# Shaping a minibinder around a loop phenylalanine

A phenylalanine on a loop marks the binding site of this target, a bacterial flavoprotein domain-containing protein. The starting binder was a helical miniprotein of 93 residues.

Target sequence: MRFDKFSFGFLQIDGSTYEHDVVIDHGEIRKRKKRPLSVEEDIPWKCHRLVVGTGAYGKLPVMKEVRRKAERHKVKLVILPTIKAIKALQQGSEDTNAILHVTC

Starting binder: SRAERIRRLLRRLYGSRFAEAFAEAMEKYLREEDLREIERAVRRRDLEEAFNALRARGAERAIARAKRRGEDPEEGAEKMLRMVRRAARLAQQ

Co-folded model of the target and the binder:
């Protein structure tokens, strides 16, 4: 998976463009609505590591229950501003899922 | 002015509807100092770079403007993005 470009509200992955938040689940990309990350959302827990990009300005709230559920599932939860989240995904992605917020 | 030069270049290269939509977002949100980067991109016919600069600088300015007005910075940035996205859709036609 190749991350080609990220700018405010714009994400390009493998030549495809996304102007919204995305979920990456075993290499499959789907849309998510812009809202705080909570356990009620369809979070892709079946991975060793879940990378959460919190936006260009790091403002996506991640609810505390998400951290607790990650611990119960023995998932390494990595929470970073989206630029740094993308760098982490580029450095290694084995058994890794992601949730990327692309605005604030 | 640099804004007028950019508008004329965009009109010549990509047509009037697109040029006016792009310029509207650019002139509403950006400062004169932001326009050098955009003009450089347009002269190189790198519309993708021009849009990336508009989104990045527009977000900074929209957030700052909303903060000065006591408004929600996120809503300010979203309003800016809606204008930019309208221009982007016209570029695809």
């Amino acid at each position: 998976m190749r991350f080609d470009k990220f700018s405010f509200g714009f994400l390009q992955i493998d030549g495809s463009t996304y102007e919204h938040d995305v979920v990456i689940d075993h290499g499959e990309i789907r849309k998510r609505k812009k809202r705080p990350l909570s356990v009620e959302e369809d979070i892709p827990w079946k991975c060793h590591r879940l990378v959460v990009g919190t936006g260009a300005y790091g403002k996506l709230p991640v609810m505390k229950e998400v951290r607790r559920k990650a611990e119960r599932h023995k998932v390494k939860l990595v929470i970073l501003p989206t630029i740094k989240a993308i760098k982490a995904l580029q450095q290694g992605s084995e058994d890794t899922n992601a949730i990327l917020h692309v605005t604030c | 002015s640099r804004a007028e030069r950019i508008r004329r270049l965009l009109r010549r290269l990509y047509g009037s509807r697109f040029a006016e939509a792009f310029a509207e977002a650019m002139e509403k949100y950006l400062r004169e100092e932001d326009l050098r980067e955009i003009e450089r991109a347009v002269r190189r016919r790198d519309l993708e770079e021009a849009f990336n600069a508009l989104r990045a600088r527009g977000a900074e300015r929209a957030i700052a403007r909303a903060k000065r007005r006591g408004e929600d910075p996120e809503e300010g940035a979203e309003k800016m993005l809606r204008m930019v996205r309208r221009a982007a859709r016209l570029a695809q036609q």

Every structure and binding outcome here came from computation, not experiment.

In the starting model, binder R55 and A59 on helix 4 and A77, M80 and L81 on helix 5 surrounded target F8. Beyond this cluster, binder N52 met target K5 and S7, binder I63 lay against target Y57, binder E74 and E78 paired with target K34, and binder R85 paired with target E19. Each set of replacements was made in the working design, meaning the best binder so far.

## Around the target's F8 loop

The first design tried R55M and L81M; binding dropped sharply, per the model. R55 had hydrogen-bonded to target S7 and rested against target F8 and F10, while L81 touched the same F8 ring. Methionine cannot reproduce arginine's hydrogen bonding, a possible cause, but no reliable complex emerged to show the new contacts.

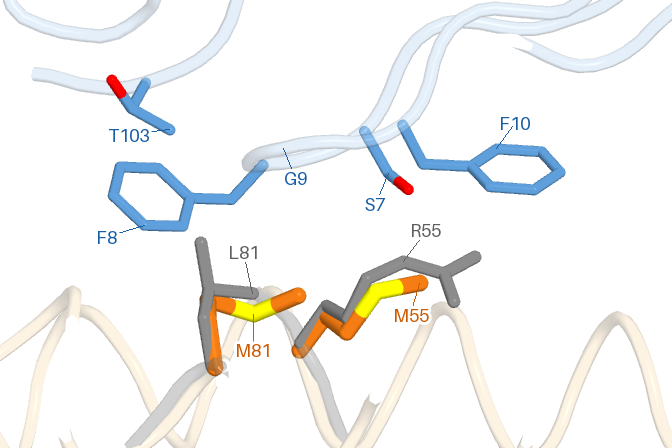
R55M and L81M overlaid on the earlier pose near target S7, F8 and F10, with old side chains gray, new ones orange and target residues blue. Each close-up shows one of several predicted models, with close polar atoms joined by dashes; the description keeps to bonds found in a majority of the models.

E48F with R55Q was predicted to make the binder bind far worse. E48, on helix 4, had no steady partner to lose. Glutamine is polar but shorter than arginine, so it may have failed to span target S7, F8 and F10. The variant's placement was uncertain, and harm from F48 could not be excluded.

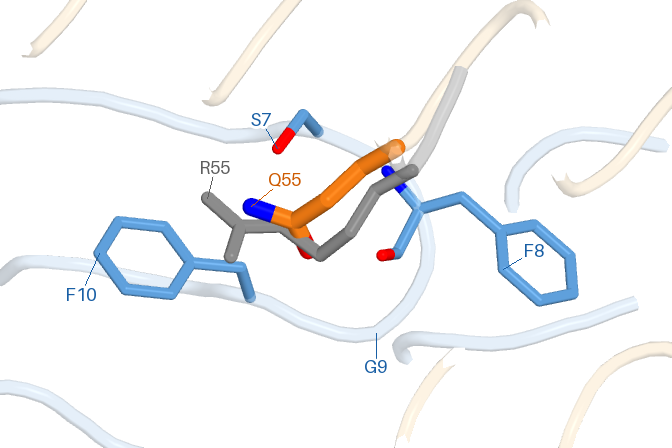
R55Q beside target S7, F8 and F10.

Against the working design, A77L with E78A was predicted to leave a much poorer binder. No convincing bound arrangement was found. Leucine may have crowded target F8 where alanine had fitted, while alanine at 78 removed the charge that had paired with target K34.

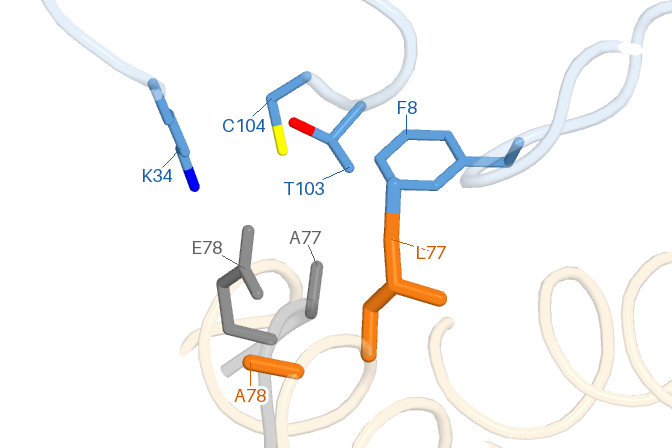
A77L and E78A near target F8 and K34.

After R55F and R85V, the binder was expected to bind far more loosely. R85, on helix 5, had formed a salt bridge with target E19 and hydrogen bonds to the target backbone at G9 and E19. The model could not settle on a complex, perhaps because neither hydrophobic side chain could supply the polar contacts of the arginine it replaced.

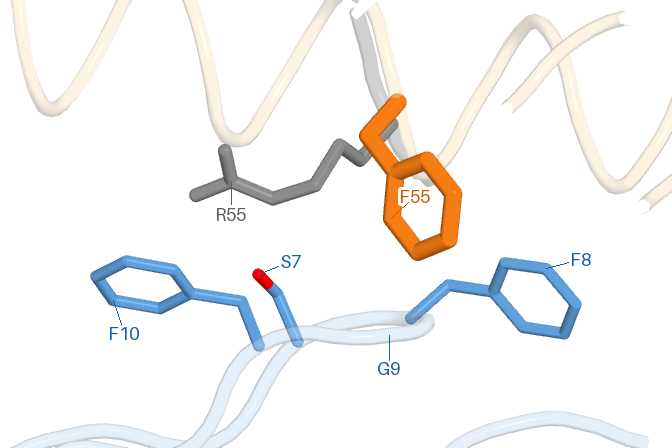
R55F overlaid on the earlier pose beside target S7, F8 and F10.

## The polar rim at target K5 and E19

The N52D and R85Y variant's affinity was estimated to be close to that of the working design. On helix 4, D52 kept the hydrogen bond to target S7 and added a salt bridge with target K5, though packing against that serine was lost. Y85 still bonded to the backbone of target G9 and touched target E19, but lost the salt bridge and backbone bond there. A gain and a loss may have cancelled, and the pair was not carried forward.

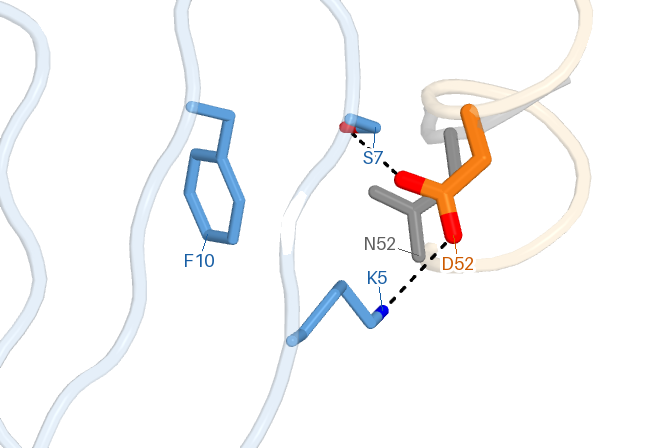
N52D beside target K5 and S7.

With N52W and R85Y in place, predicted binding was far weaker than for the working design. This variant differed from the previous one only at position 52, which points to tryptophan. No dependable structure resulted, but a bulky ring plausibly suited target K5 and S7 less than a short polar group did.

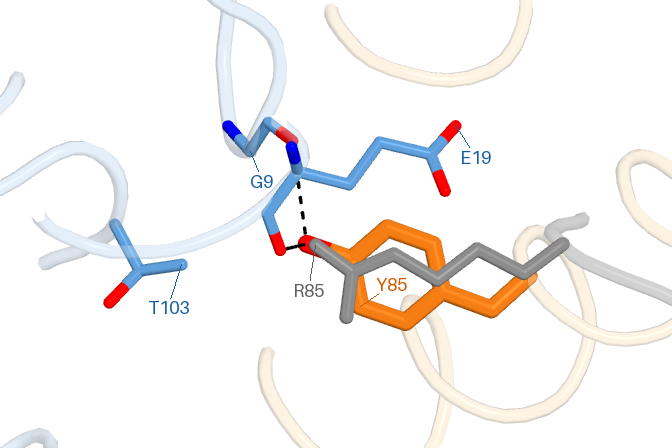
R85Y near target G9 and E19.

## Where helices 4 and 5 flank the ring

The next design tried E74D and L81W; modelled binding fell steeply. The shorter D74 still touched target C104 but paired with target K59 instead of K34. W81 spread across target F8, G9 and T103 and bonded to the glycine's backbone, and binder E78 gained contacts with target T103. However, binder R55 lost its hold on target S7 and F8, and binder R85 lost its bond to target G9. The large ring may have made its new contacts by displacing more valuable ones.

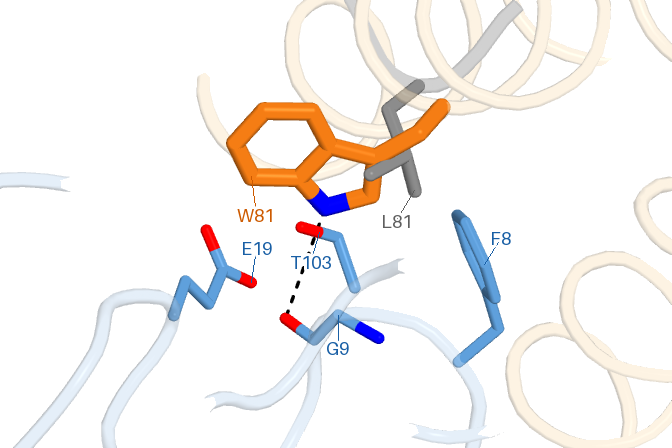
L81W among target F8, G9 and T103.

A59E with A77V made the binder bind much worse in the prediction. Both alanines had sat against target F8, and the variant could not be placed reliably. A charge beside the aromatic ring, a branched side chain in a tight space, or both could account for this.

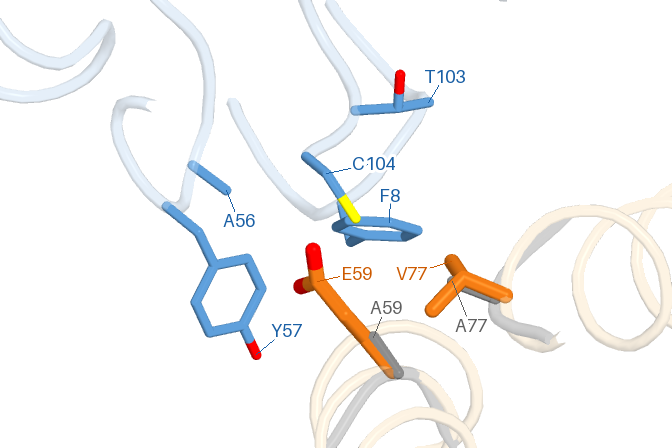
A59E and A77V overlaid on the earlier pose near target F8, Y57 and C104.

Compared with the working design, R55Y with A77I was predicted to give a far poorer binder. Its bound geometry remained unresolved. Tyrosine may have been too rigid to follow arginine's path across target S7, F8 and F10, and isoleucine again added bulk where alanine had met the ring.

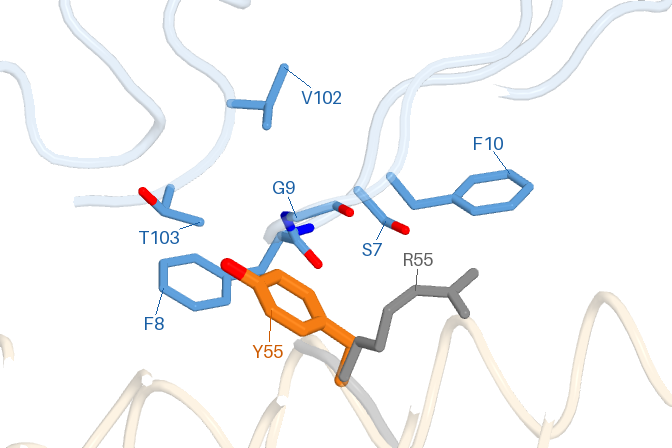
R55Y overlaid on the earlier pose beside target S7, F8 and F10.

After A77P and E78K, much looser binding was expected. With no trustworthy complex, the explanation rests on chemistry: proline could distort helix 5 beside target F8, and lysine at 78 would turn an attraction to target K34 into repulsion. The starting binder remained the working design.

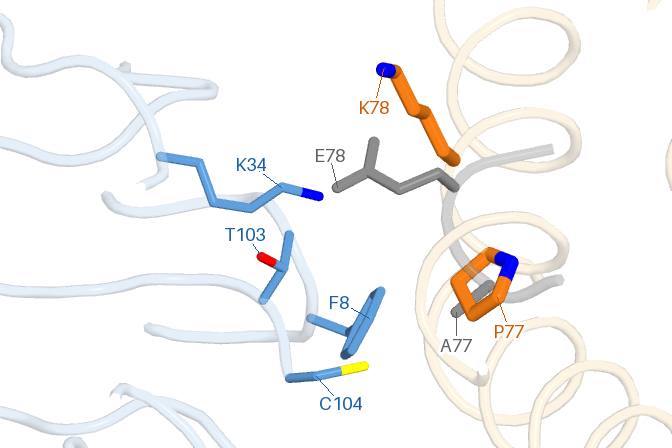
A77P and E78K near target F8 and K34.

## Helix 4 along target K5, S7 and F8

The affinity of the N52D and E60K variant was estimated to be much higher than that of the working design. D52 kept asparagine's packing against target K5 and S7 and its hydrogen bond to the serine, while its negative charge added a salt bridge to the lysine. Binder position 60 only grazed target Y57, before and after. Binder E74 gained hydrogen bonds to target T103 and the backbone of target C104, while binder R85 lost its bond to target G9.

The salt bridge is an appealing explanation, but N52D had brought no net gain alongside R85Y, so neither replacement can take sole credit. Both were carried into the new working design.

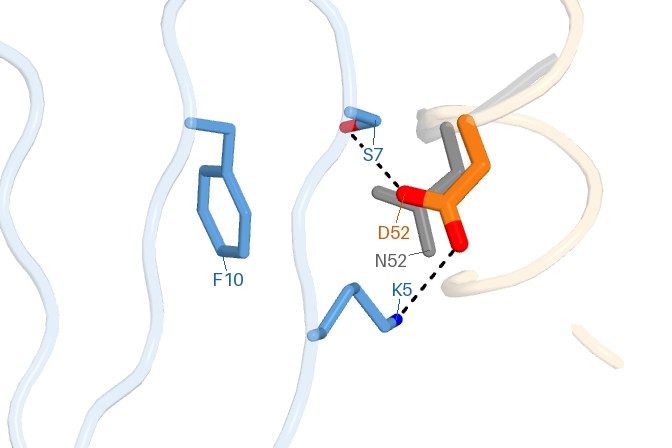
N52D with target K5, S7 and F10.

With D52E and R55I in place, computed binding was far weaker than for the new working design. E52 kept the salt bridge with target K5 but lost its packing and its hydrogen bond to target S7, suggesting that length mattered as well as charge. I55 still touched target F8 and F10. Binder M80 lost contact with target F8, although binder R85 regained its bond to target G9.

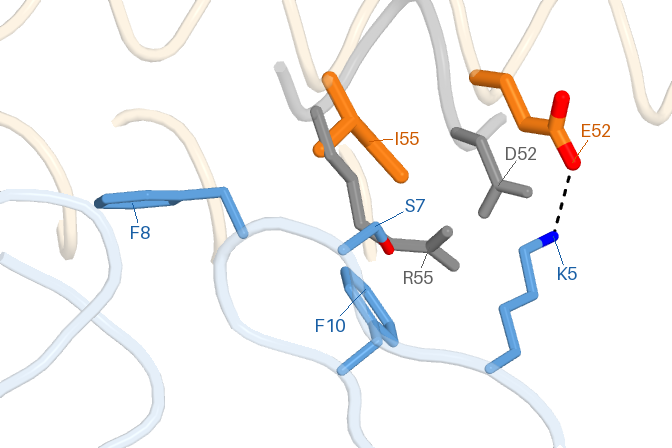
R55I and D52E beside target K5, S7, F8 and F10.

Another design tried S16G and A56D; binding rose, per the model. A56 had only brushed target F8 and Y57, whereas D56 lay against target S7 and hydrogen-bonded to the backbone of target F8. A carboxylate is a good partner for an exposed backbone amide, which may explain the gain. Position 16, on helix 2, had no lasting target contact in either form, though an indirect effect remained possible.

The model also showed new backbone hydrogen bonds between binder K60 and target Y57 and between binder R85 and target G9, while binder E74 lost its bond to target C104. Both replacements joined the working design.

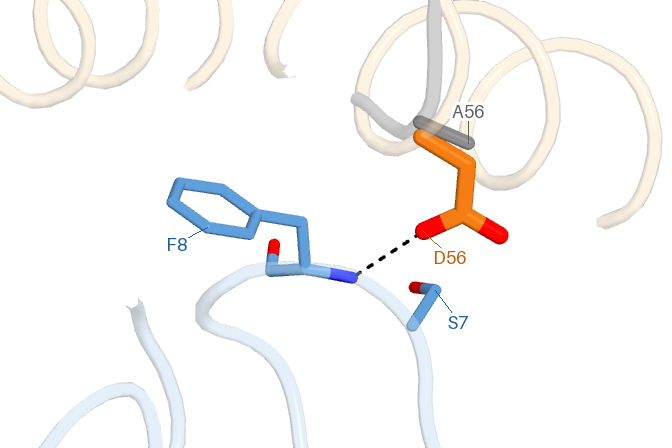
A56D beside target S7 and F8.

D56E with E74L was predicted to make the binder bind far worse. E56 kept aspartate's contacts, but L74 gave up the salt bridge with target K34 and rested against target K59 and C104. Binder D52, K60 and I63 each lost a contact, with target S7, Y57 and C104 respectively, while binder E48 gained packing against target K5. The missing charge pair or a shift caused by the longer E56 could have been responsible.

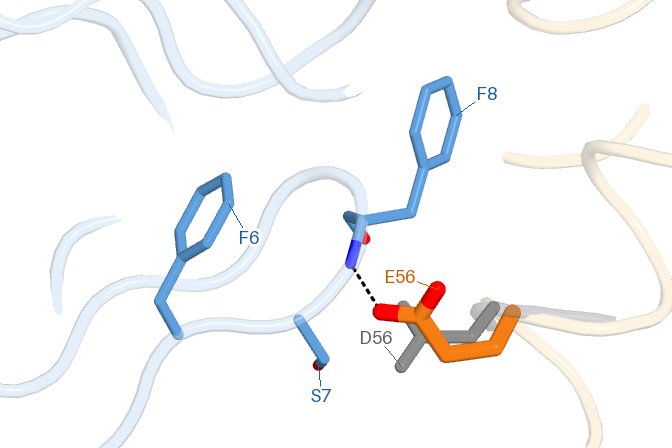
D56E beside target F6, S7 and F8.

## Outer contacts and the lining around target F8

Against the working design, E48L with I63K was predicted to leave a much poorer binder. By now E48 formed a salt bridge with target K5, and I63 nestled against target Y57 and C104. The variant had no well-defined binding mode, possibly because it removed a paired charge and put a new charge on a hydrophobic patch.

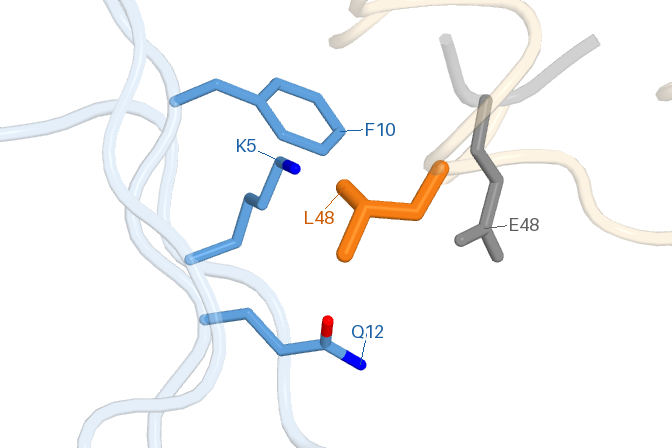
E48L near target K5, F10 and Q12.

After E48Q and L81I, the binder was expected to bind about as before. Q48 lost the salt bridge and merely skimmed target K5 and Q12, while I81 preserved the hydrophobic contact with target F8. Binder E74 gained contact with target K59 and binder E78 with target K34 and T103, but binder I63 lost target C104. The charge at 48 thus appeared dispensable in this pairing. Neither replacement was kept.

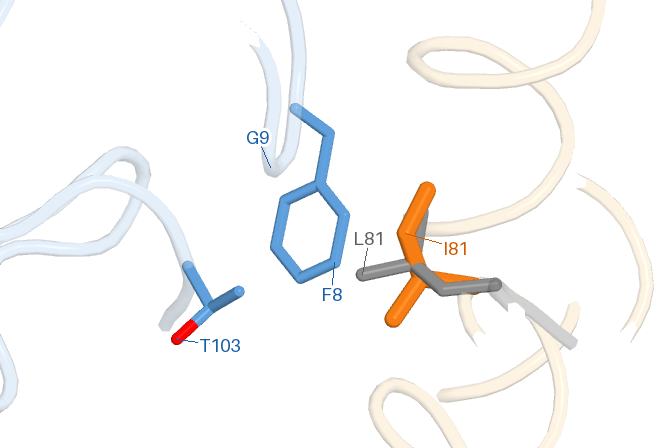
L81I beside target F8, G9 and T103.

The D52E and A59I variant's affinity was estimated to be far below that of the working design. Its contacts could not be established. Glutamate had earlier missed the bond that D52 made to target S7, and isoleucine may have overfilled alanine's place against target F8.

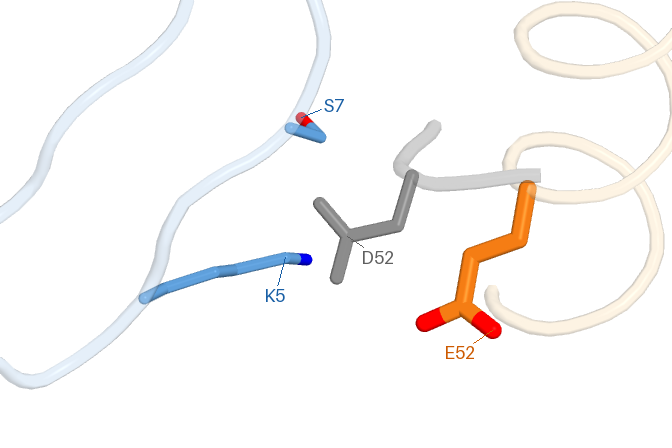
D52E near target K5 and S7.

With A59I and L81D in place, modelled binding was much weaker than for the working design. Both original residues had touched target F8. No credible complex was obtained, consistent with crowding at 59 or with the cost of burying a charge at 81.

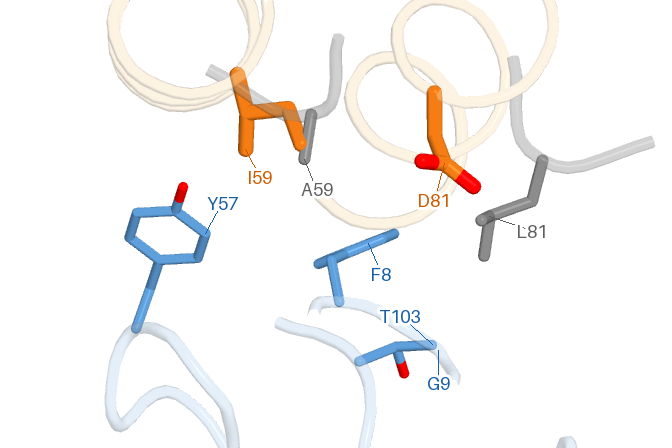
A59I and L81D near target F8, G9 and Y57.

A further design tried A59I and A64E; binding dropped sharply, per the model. The binder again lacked a clear placement. Because A64, on helix 4, had no stable target contact, crowding of target F8 by I59 is the simplest reading, although A59I was never tested alone.

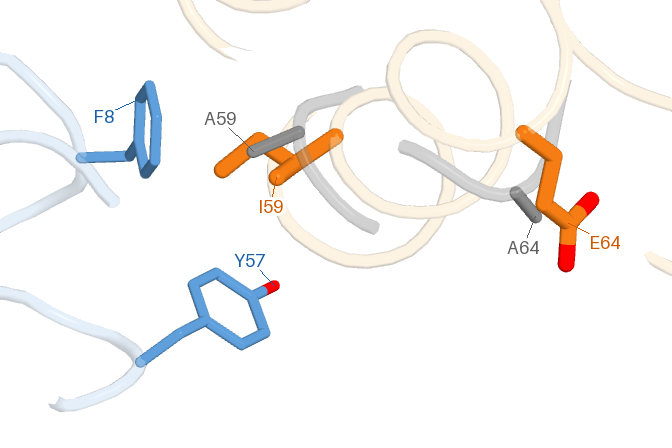
A59I and A64E with target F8 and Y57.

## The whole interface

The best design carried S16G, N52D, A56D and E60K. It was predicted to bind far better than the starting binder, and its interface was modelled with confidence.

Final binder: SRAERIRRLLRRLYGGRFAEAFAEAMEKYLREEDLREIERAVRRRDLEEAFDALRDRGAKRAIARAKRRGEDPEEGAEKMLRMVRRAARLAQQ

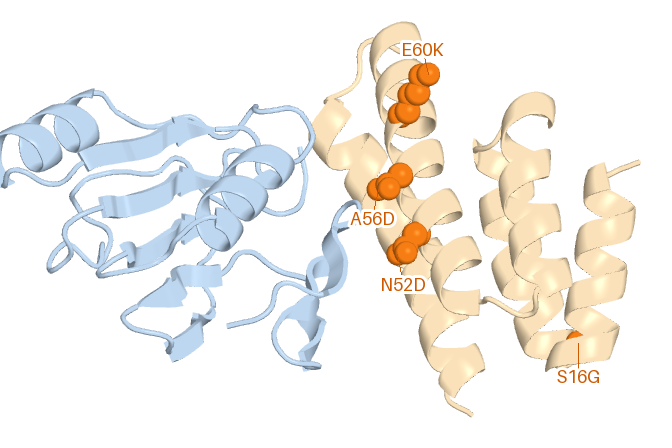
The final complex, with the target pale blue, the binder pale orange and side chains that differ from the start shown as orange spheres.

The predictions favored a close hydrophobic fit around target F8: small alanines at binder positions 59 and 77, methionine at 80, and leucine or isoleucine at 81, with binder I63 covering target Y57 and C104. Along helix 4, they favored arginine at 55 across target S7, F8 and F10, aspartate at 52 for target K5 and S7, and aspartate at 56 for the backbone of target F8. On helix 5, the best design kept glutamates at 74 and 78 facing target K34, and arginine at 85 facing target E19.

Because replacements came in pairs, these preferences are inferences. The predictions argued against enlarging the alanines at 59 and 77, replacing R55, lengthening either aspartate, putting tryptophan at 52 or 81, adding charge to the hydrophobic contacts, and breaking the salt bridges to target K34.